The target is the retrovirus-related Pol polyprotein from transposon TNT 1-94 of Pentapetalae, possibly a single domain of it.

Target sequence: MSTRGMVKIGKYEIEKFNGNNDFSYWRMQMKNLLISQKLHKALAGKEKKHVDMSDEDWEELDLEARASIILCLERDVAFLVDSEVTAAEVWTKLEANFMTKTNKSDLFEVQIVYLQDG

Starting minibinder sequence: NEDPFFQMLMEMVKNLVEDYGVDDKDELLEEAKEMYEEAVAEEEEEEGAPSDEELALIADKVVDKMTEKIEKLQ

Modelled complex:
Amino acid sequence: MSTRGMVKIGKYEIEKFNGNNDFSYWRMQMKNLLISQKLHKALAGKEKKHVDMSDEDWEELDLEARASIILCLERDVAFLVDSEVTAAEVWTKLEANFMTKTNKSDLFEVQIVYLQDG
Amino acid sequence: NEDPFFQMLMEMVKNLVEDYGVDDKDELLEEAKEMYEEAVAEEEEEEGAPSDEELALIADKVVDKMTEKIEKLQ
């Protein structure tokens, strides 16, 4: 398997996610790319759409966000999420399949607990 | 400052504050930095130097909190 394919979007380069490279690092790079293109709101889902934005503008934002995410996935990973309709669904499915579940996901909450106890 | 996750976090927060046009740019950037540094320091005390995965998780939670906060300033 070839670990190849750099995608340049704006001033950023990202290595495509192939299922074997570091998902946590790729995920952060991808989120940064979406923020830089003003597409990141799509990740929160349509329920979080601002009332001043039309449904048509939301759909256009969502399509662009979804396309950008897919562009940064290697073929096999892209096929895994191809059936998901929205950017938020693609994003959630990637997280569900590749994010490591650990107690370390609670790091911010552990800090809060220490403040209360200390 | 050699930490790529910290650098990515600060760039994301900078892009957010610039995009939303909020008045408290320097304060929000400093808040993000402080949240990150405090979480990393606490992790180091408990388990030693954080792995890249742990740093990424900390940075992601900080950017999520800052995103929510900045969006409410609209």

All structures and binding outcomes described here are computational predictions, and none has been measured.

With serine in place of both Glu38 and Glu43 in the binder's second helix, binding to the target is presumably maintained. Position 38 has no stable contact with the target before or after, while Ser43 gives up the salt bridge from Glu43 to target Lys104. That bridge appears dispensable, although new packing elsewhere, such as binder Ala59 against target Met28, may offset its loss. The starting design remains the parent sequence.

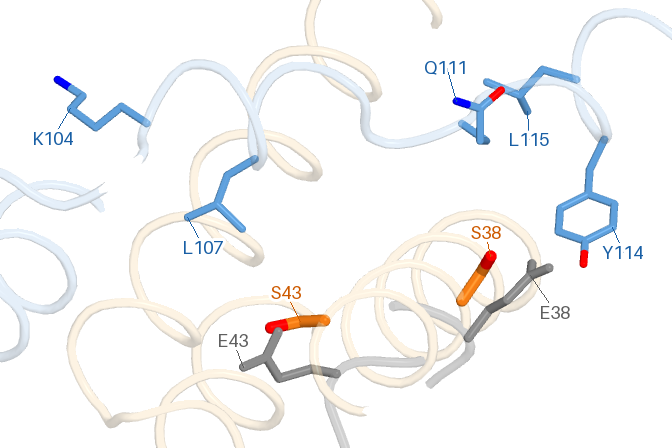
Serine in place of binder Glu38 and Glu43, with target Lys104, Leu107 and Gln111; in the close-ups, old side chains are gray, new ones orange and target residues blue. These views use one predicted model apiece and draw its polar contacts as dashes; only those that persist from model to model count as bonds in the text.

With aspartate in place of Glu54 in the third helix, the predicted association with the target improves. The glutamate rests against target Lys104, whereas the shorter aspartate forms a salt bridge with target Lys101. Binder Ser51 also gains a hydrogen bond to Lys101, and binder Glu53 bonds to the backbone of target Thr100 and Lys101. Shortening the acid plausibly seats this end of the helix better on the target loop. This variant becomes the parent sequence.

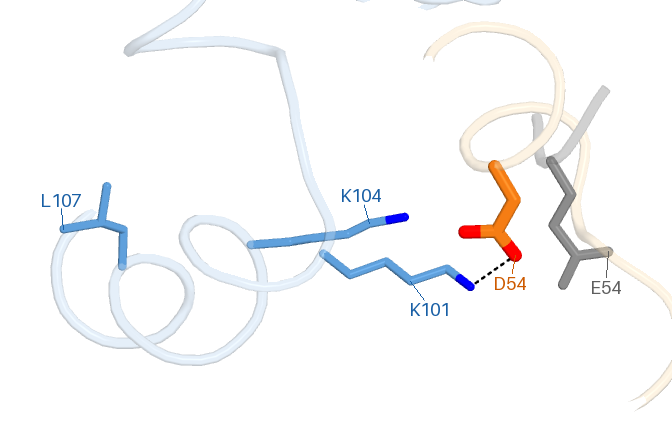
Aspartate in place of binder Glu54, with target Lys101, Lys104 and Leu107.

Aspartate in place of Glu53, together with isoleucine in place of Leu57, yields a looser binder in the model. Asp53 loses the backbone hydrogen bonds to target Thr100 and Lys101 and lies near target Asp22, a like charge. Ile57 contacts target Ser105 rather than Met99. Either change could be responsible, and both are discarded.

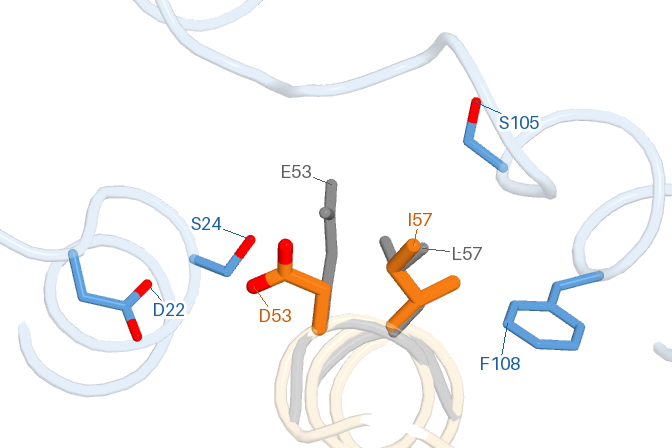
Aspartate in place of binder Glu53 and isoleucine in place of Leu57, with target Asp22, Ser24, Ser105 and Phe108.

In silico, valine in place of Met8 with tryptophan in place of Met12, both in the first helix, should lower affinity. Met8 spans target Tyr25, Met28 and Gln29, but the short valine reaches only Met28. Trp12 meets the same target residues as the methionine it replaces: Met28, Lys31, Asn32 and Ile35. The visible loss is at position 8, although the rigid indole may also fit poorly. Neither is kept.

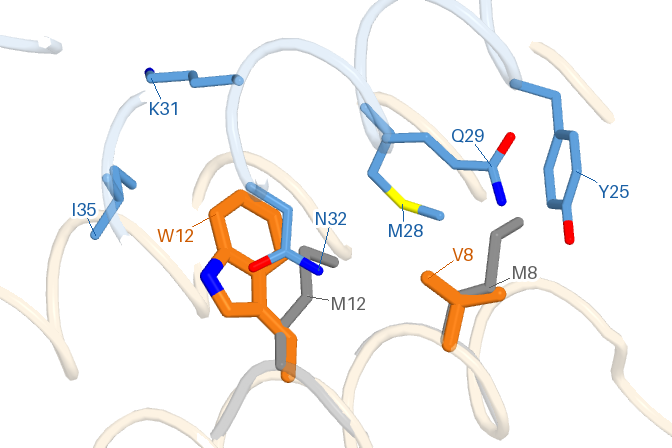
Valine in place of binder Met8 and tryptophan in place of Met12, with target Tyr25, Met28, Gln29, Lys31, Asn32 and Ile35.

With lysine in place of both Glu53 and Glu71, near opposite ends of the third helix, binding is presumably reduced. Glu53 grips the target loop at Thr100 and Lys101, and Glu71 pairs with target Lys41, whereas neither new lysine finds a lasting partner. The bridge from binder Asp54 to Lys101 also disappears. Positive charge seems ill suited to these lysine-bearing sites, though the two effects cannot be separated. The parent sequence is unchanged.

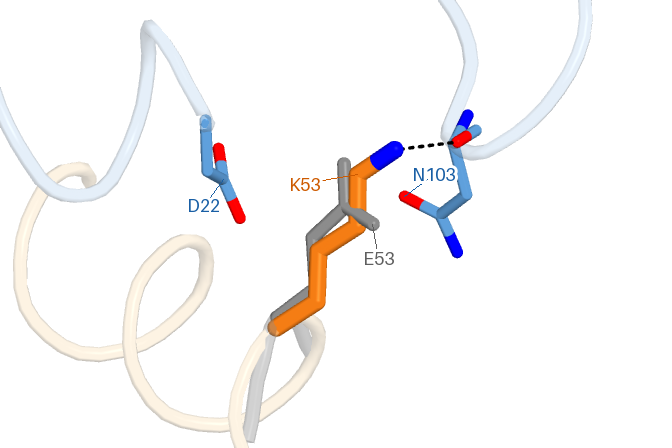
Lysine in place of binder Glu53, with target Asp22 and Asn103.

With glutamate in place of Met35 in the second helix, the modelled association seems to hold. Neither side chain engages the target consistently, which probably explains the tolerance. The hydrogen bond from binder Ser51 to target Lys101 lapses without evident cost. The substitution is not carried forward.

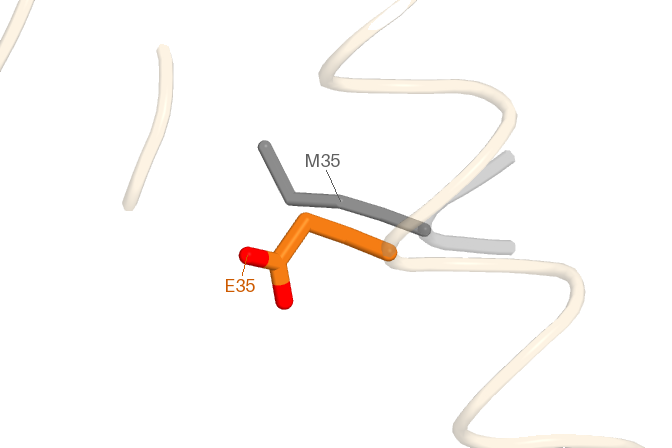
Glutamate in place of binder Met35, with no target residue close enough to be drawn.

Glutamine in place of the loop residue Ser51, combined with phenylalanine in place of Ala56 in the third helix, gives a binder predicted to be looser. Gln51 drops the hydrogen bond to target Lys101. Ala56 only grazes target Ser24 and Met28, while Phe56 presses on both and on Arg27 and Met99. Meanwhile, binder Met12 loses target Ile35, so the ring may be shifting the binder rather than filling a cavity. The pair is set aside.

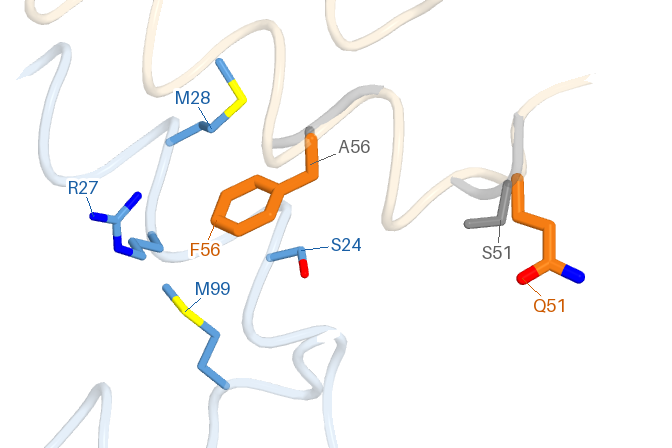
Phenylalanine in place of binder Ala56 and glutamine in place of Ser51, with target Ser24, Arg27, Met28 and Met99.

Tyrosine in place of Glu71 should, by computation, lower affinity. It still lies against target Lys41 and adds a hydrogen bond to the backbone of target Lys48, but being neutral it cannot preserve the salt bridge. Several first-helix contacts also lapse. Charge pairing with Lys41 appears worth more than the new bond, and Glu71 stays.

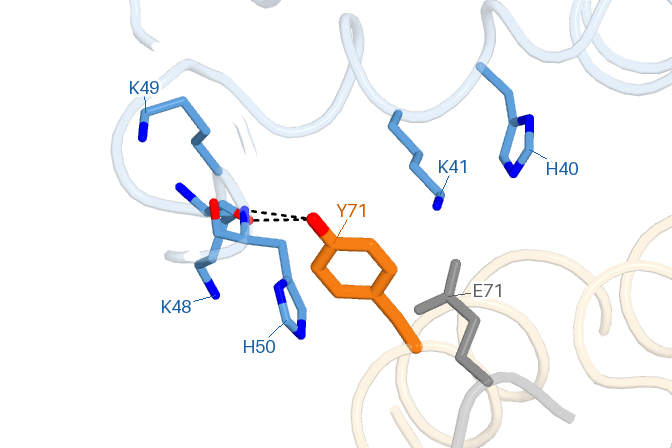
Tyrosine in place of binder Glu71, with target His40, Lys41, Lys48, Lys49 and His50.

With asparagine in place of Met8, binding is presumably weakened. Like valine, asparagine retains target Met28 but loses Tyr25 and Gln29. A new hydrogen bond from binder Glu11 to target Asn32 apparently fails to make up for the reach and nonpolar surface of methionine. The parent sequence keeps Met8.

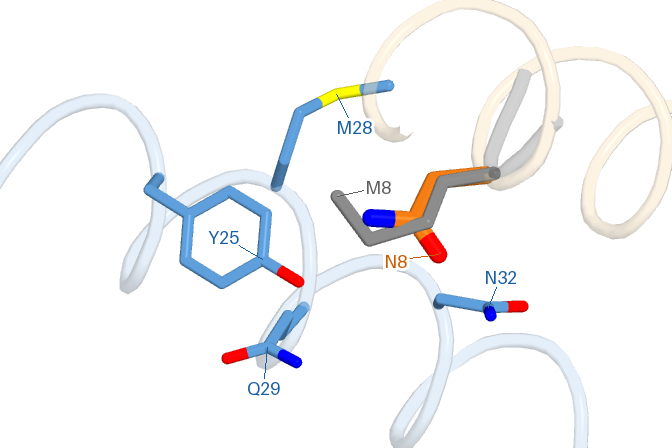
Asparagine in place of binder Met8, with target Tyr25, Met28, Gln29 and Asn32.

With glutamine in place of Asp54 and leucine in place of Glu71, the predicted association deteriorates. Gln54 loses the salt bridge to target Lys101 and gains no replacement. Leu71 stays against target Lys41 but offers it no countercharge. Each substitution removes an ion pair, so the cost cannot be assigned to either alone, and both acids are retained.

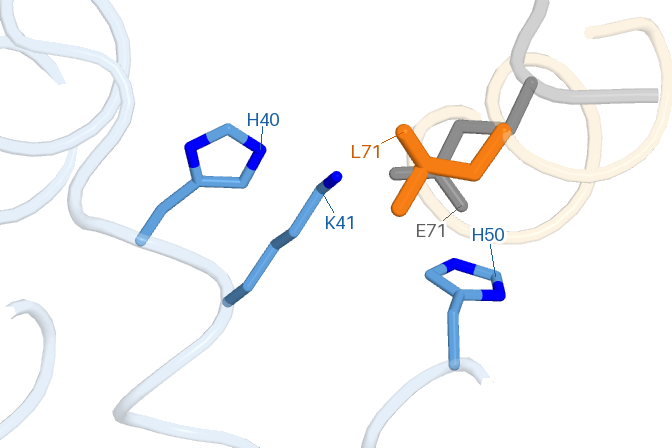
Leucine in place of binder Glu71, with target His40, Lys41 and His50.

Phenylalanine in place of Glu53 yields a binder expected to hold the target more loosely. The ring covers target Met99, Thr100 and Lys101 but cannot reproduce the glutamate's hydrogen bonds to the loop backbone. Aspartate and lysine also lose those bonds, suggesting that the site needs an acceptor with sufficient reach. Glu53 remains.

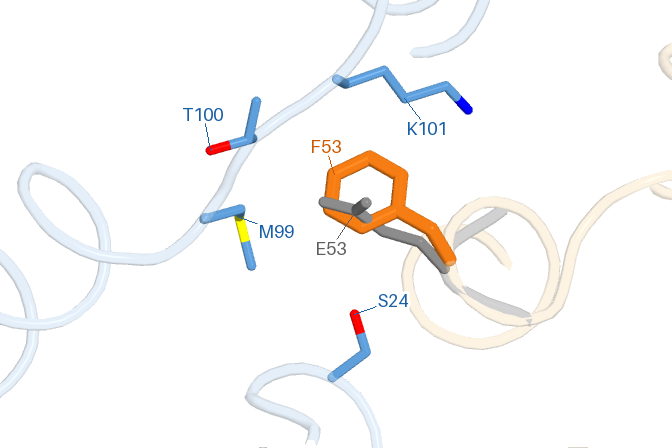
Phenylalanine in place of binder Glu53, with target Ser24, Met99, Thr100 and Lys101.

In silico, serine in place of Asp60, midway along the third helix, should lower affinity. The aspartate bridges target Arg27 and Lys31, while serine keeps only a hydrogen bond to Arg27. Binder Pro4 and Phe5 also lose packing on the same target helix. A neutral hydroxyl is probably a poor stand-in for a carboxylate between two positive charges, and the variant is dropped.

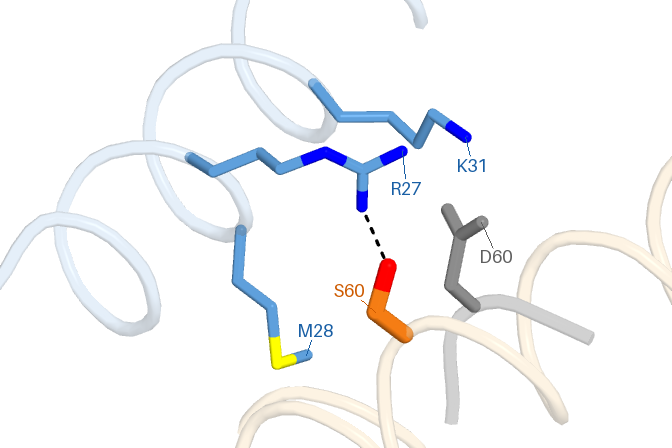
Serine in place of binder Asp60, with target Arg27, Met28 and Lys31.

With leucine in place of Ala56, binding is presumably reduced. Leucine turns the alanine's glancing contact into packing on target Ser24, Tyr25 and Met28, but binder Pro4 and Phe5 lose their own contacts with these residues. As with phenylalanine, added bulk seems to compete with the existing fit. Ala56 is kept.

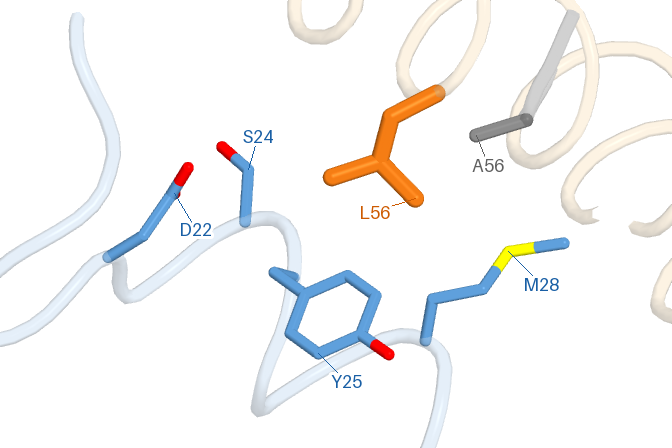
Leucine in place of binder Ala56, with target Asp22, Ser24, Tyr25 and Met28.

With asparagine in place of Asp19 in the first helix, the modelled association improves greatly. In the parent sequence, the aspartate merely rests on target Lys38. Asparagine keeps that contact and adds a hydrogen bond to the backbone of target Ile35, while binder Asn15 settles against target Ser36. The likely reason is that an amide can donate a hydrogen bond to a backbone carbonyl, which a carboxylate cannot. This variant becomes the parent sequence.

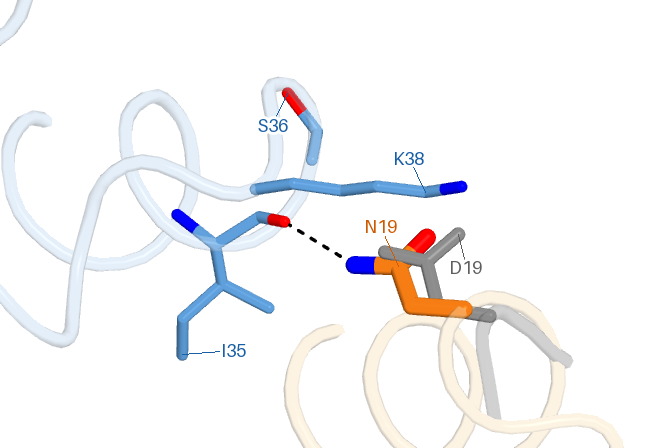
Asparagine in place of binder Asp19, with target Ile35, Ser36 and Lys38.

Alanine in place of Asp60 yields a far looser binder in the prediction. The salt bridges to target Arg27 and Lys31 vanish, and the methyl group only brushes target Arg27 and Met28. Binder Glu53 also loses its hold on target Thr100. The penalty exceeds that of serine, albeit in a different parent sequence, perhaps because not even a hydrogen bond survives. Asp60 stays.

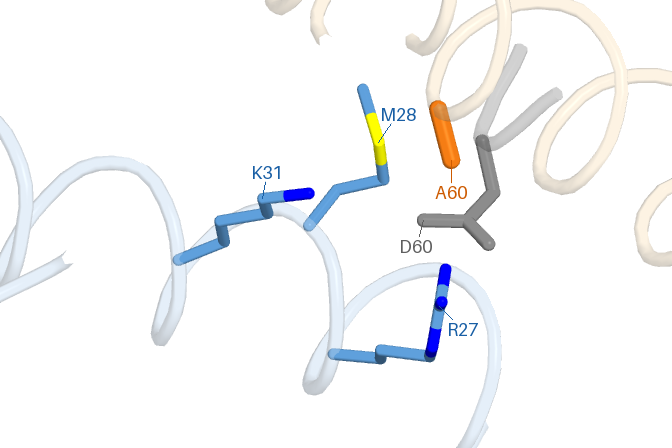
Alanine in place of binder Asp60, with target Arg27, Met28 and Lys31.

Glutamate in place of Met35 with aspartate in place of Ala56 should lower the computed affinity. Position 35 again stays clear of the target and was neutral when changed alone, which points toward position 56. Asp56 gains a hydrogen bond to target Ser24, a salt bridge to Arg27 and packing on Met28, while binder Met8 loses target Tyr25. These contacts do not readily explain the decline, though crowding or the cost of burying a charge might. Neither substitution is adopted.

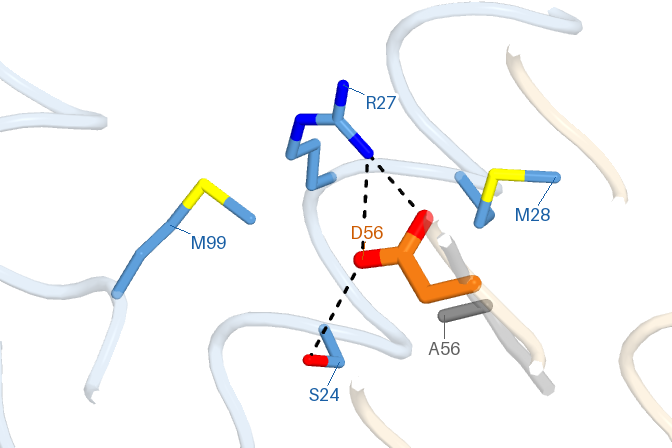
Aspartate in place of binder Ala56, with target Ser24, Arg27, Met28 and Met99.

With asparagine in place of Met8, now in the parent sequence carrying Asn19, binding is presumably reduced once more. Contact again shrinks from target Tyr25, Met28 and Gln29 to Met28 alone. The repetition supports the inference that the longer, nonpolar side chain suits this patch better, and the variant is not retained.

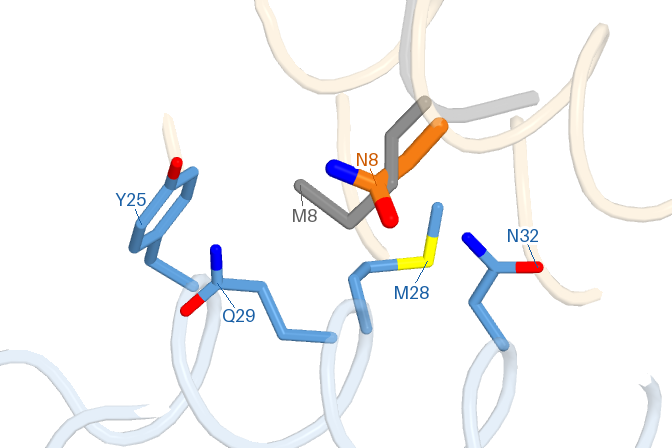
Asparagine in place of binder Met8, with target Tyr25, Met28, Gln29 and Asn32.

With asparagine in place of Met8 and glutamate in place of Thr67, the predicted association improves. Asn8 still reaches only target Met28. In the third helix, Thr67 scarcely meets target His40, whereas the longer glutamate lies against it, hydrogen-bonds to it and forms a salt bridge with target Lys41. Since Asn8 alone is unfavorable in the same parent sequence, the gain can be attributed to Glu67. Both substitutions pass into the new parent sequence.

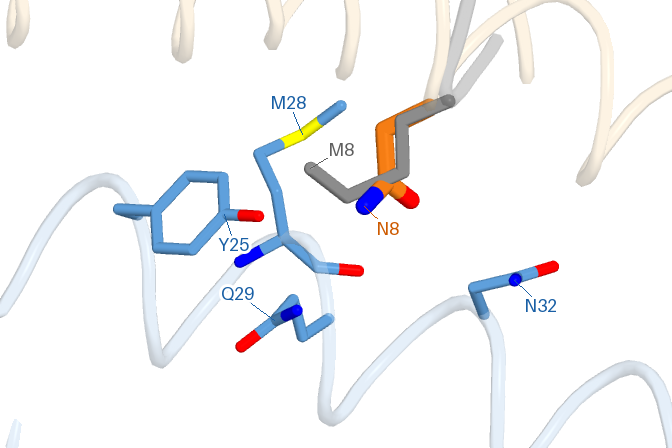
Asparagine in place of binder Met8, with target Tyr25, Met28, Gln29 and Asn32.

Arginine in place of Lys65 in the third helix yields a binder predicted to be about equivalent to the parent sequence. The lysine makes only marginal contact with target Glu109, and arginine makes no persistent contact. Binder Glu43 and Ile58 lose packing on target Phe108 without a clear penalty. The position appears peripheral, and Lys65 is retained.

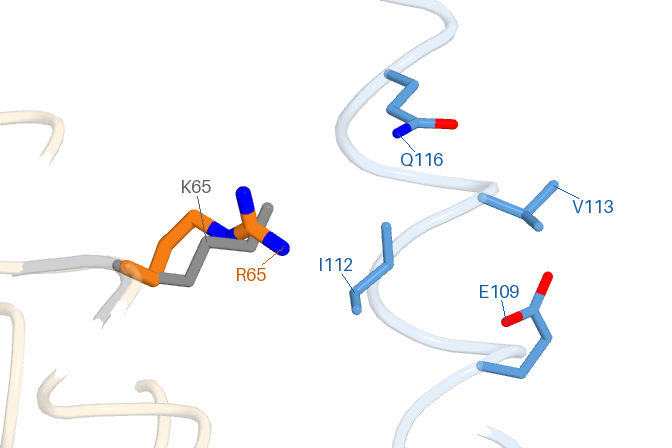
Arginine in place of binder Lys65, with target Glu109, Ile112, Val113 and Gln116.

The best design overall therefore carries Asn8, Asn19, Asp54 and Glu67. Its interface is modelled with confidence, and it is predicted to bind far better than the starting design.

Final sequence: NEDPFFQNLMEMVKNLVENYGVDDKDELLEEAKEMYEEAVAEEEEEEGAPSDEDLALIADKVVDKMEEKIEKLQ

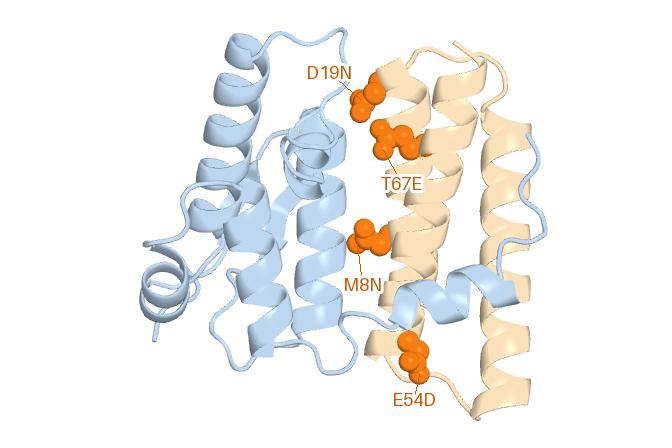
The final complex, with the target in pale blue, the binder in pale orange and the side chains that differ from the starting design as orange spheres.

For this target, the predictions favor a row of well-placed acids along the binder's third helix. Asp60 pairs with target Arg27 and Lys31, supported by Asp64, and is especially costly to replace. At one end, Glu53 bonds to the backbone of target Thr100 and Lys101 while Asp54 pairs with Lys101. At the other, Glu67 and Glu71 engage target Lys41, with Glu67 also reaching His40. Length appears to matter as well as charge, with aspartate preferred at 54 and glutamate at 53 and 67.

On the first helix, the predictions favor an amide at position 19 to bond with the backbone of target Ile35. Binder Phe5, Met12 and Leu16 supply nonpolar packing along the target helix from Ser24 to Ile35. Methionine appears preferable at position 8, even though the final design carries asparagine, and its restoration alongside Glu67 is untested. Binder positions 35, 38, 43 and 65 seem tolerant of the substitutions tried. The predictions argue against neutralizing or reversing the third-helix acids that meet the target's basic residues, and against enlarging Ala56, where added contacts consistently accompany weaker modelled binding.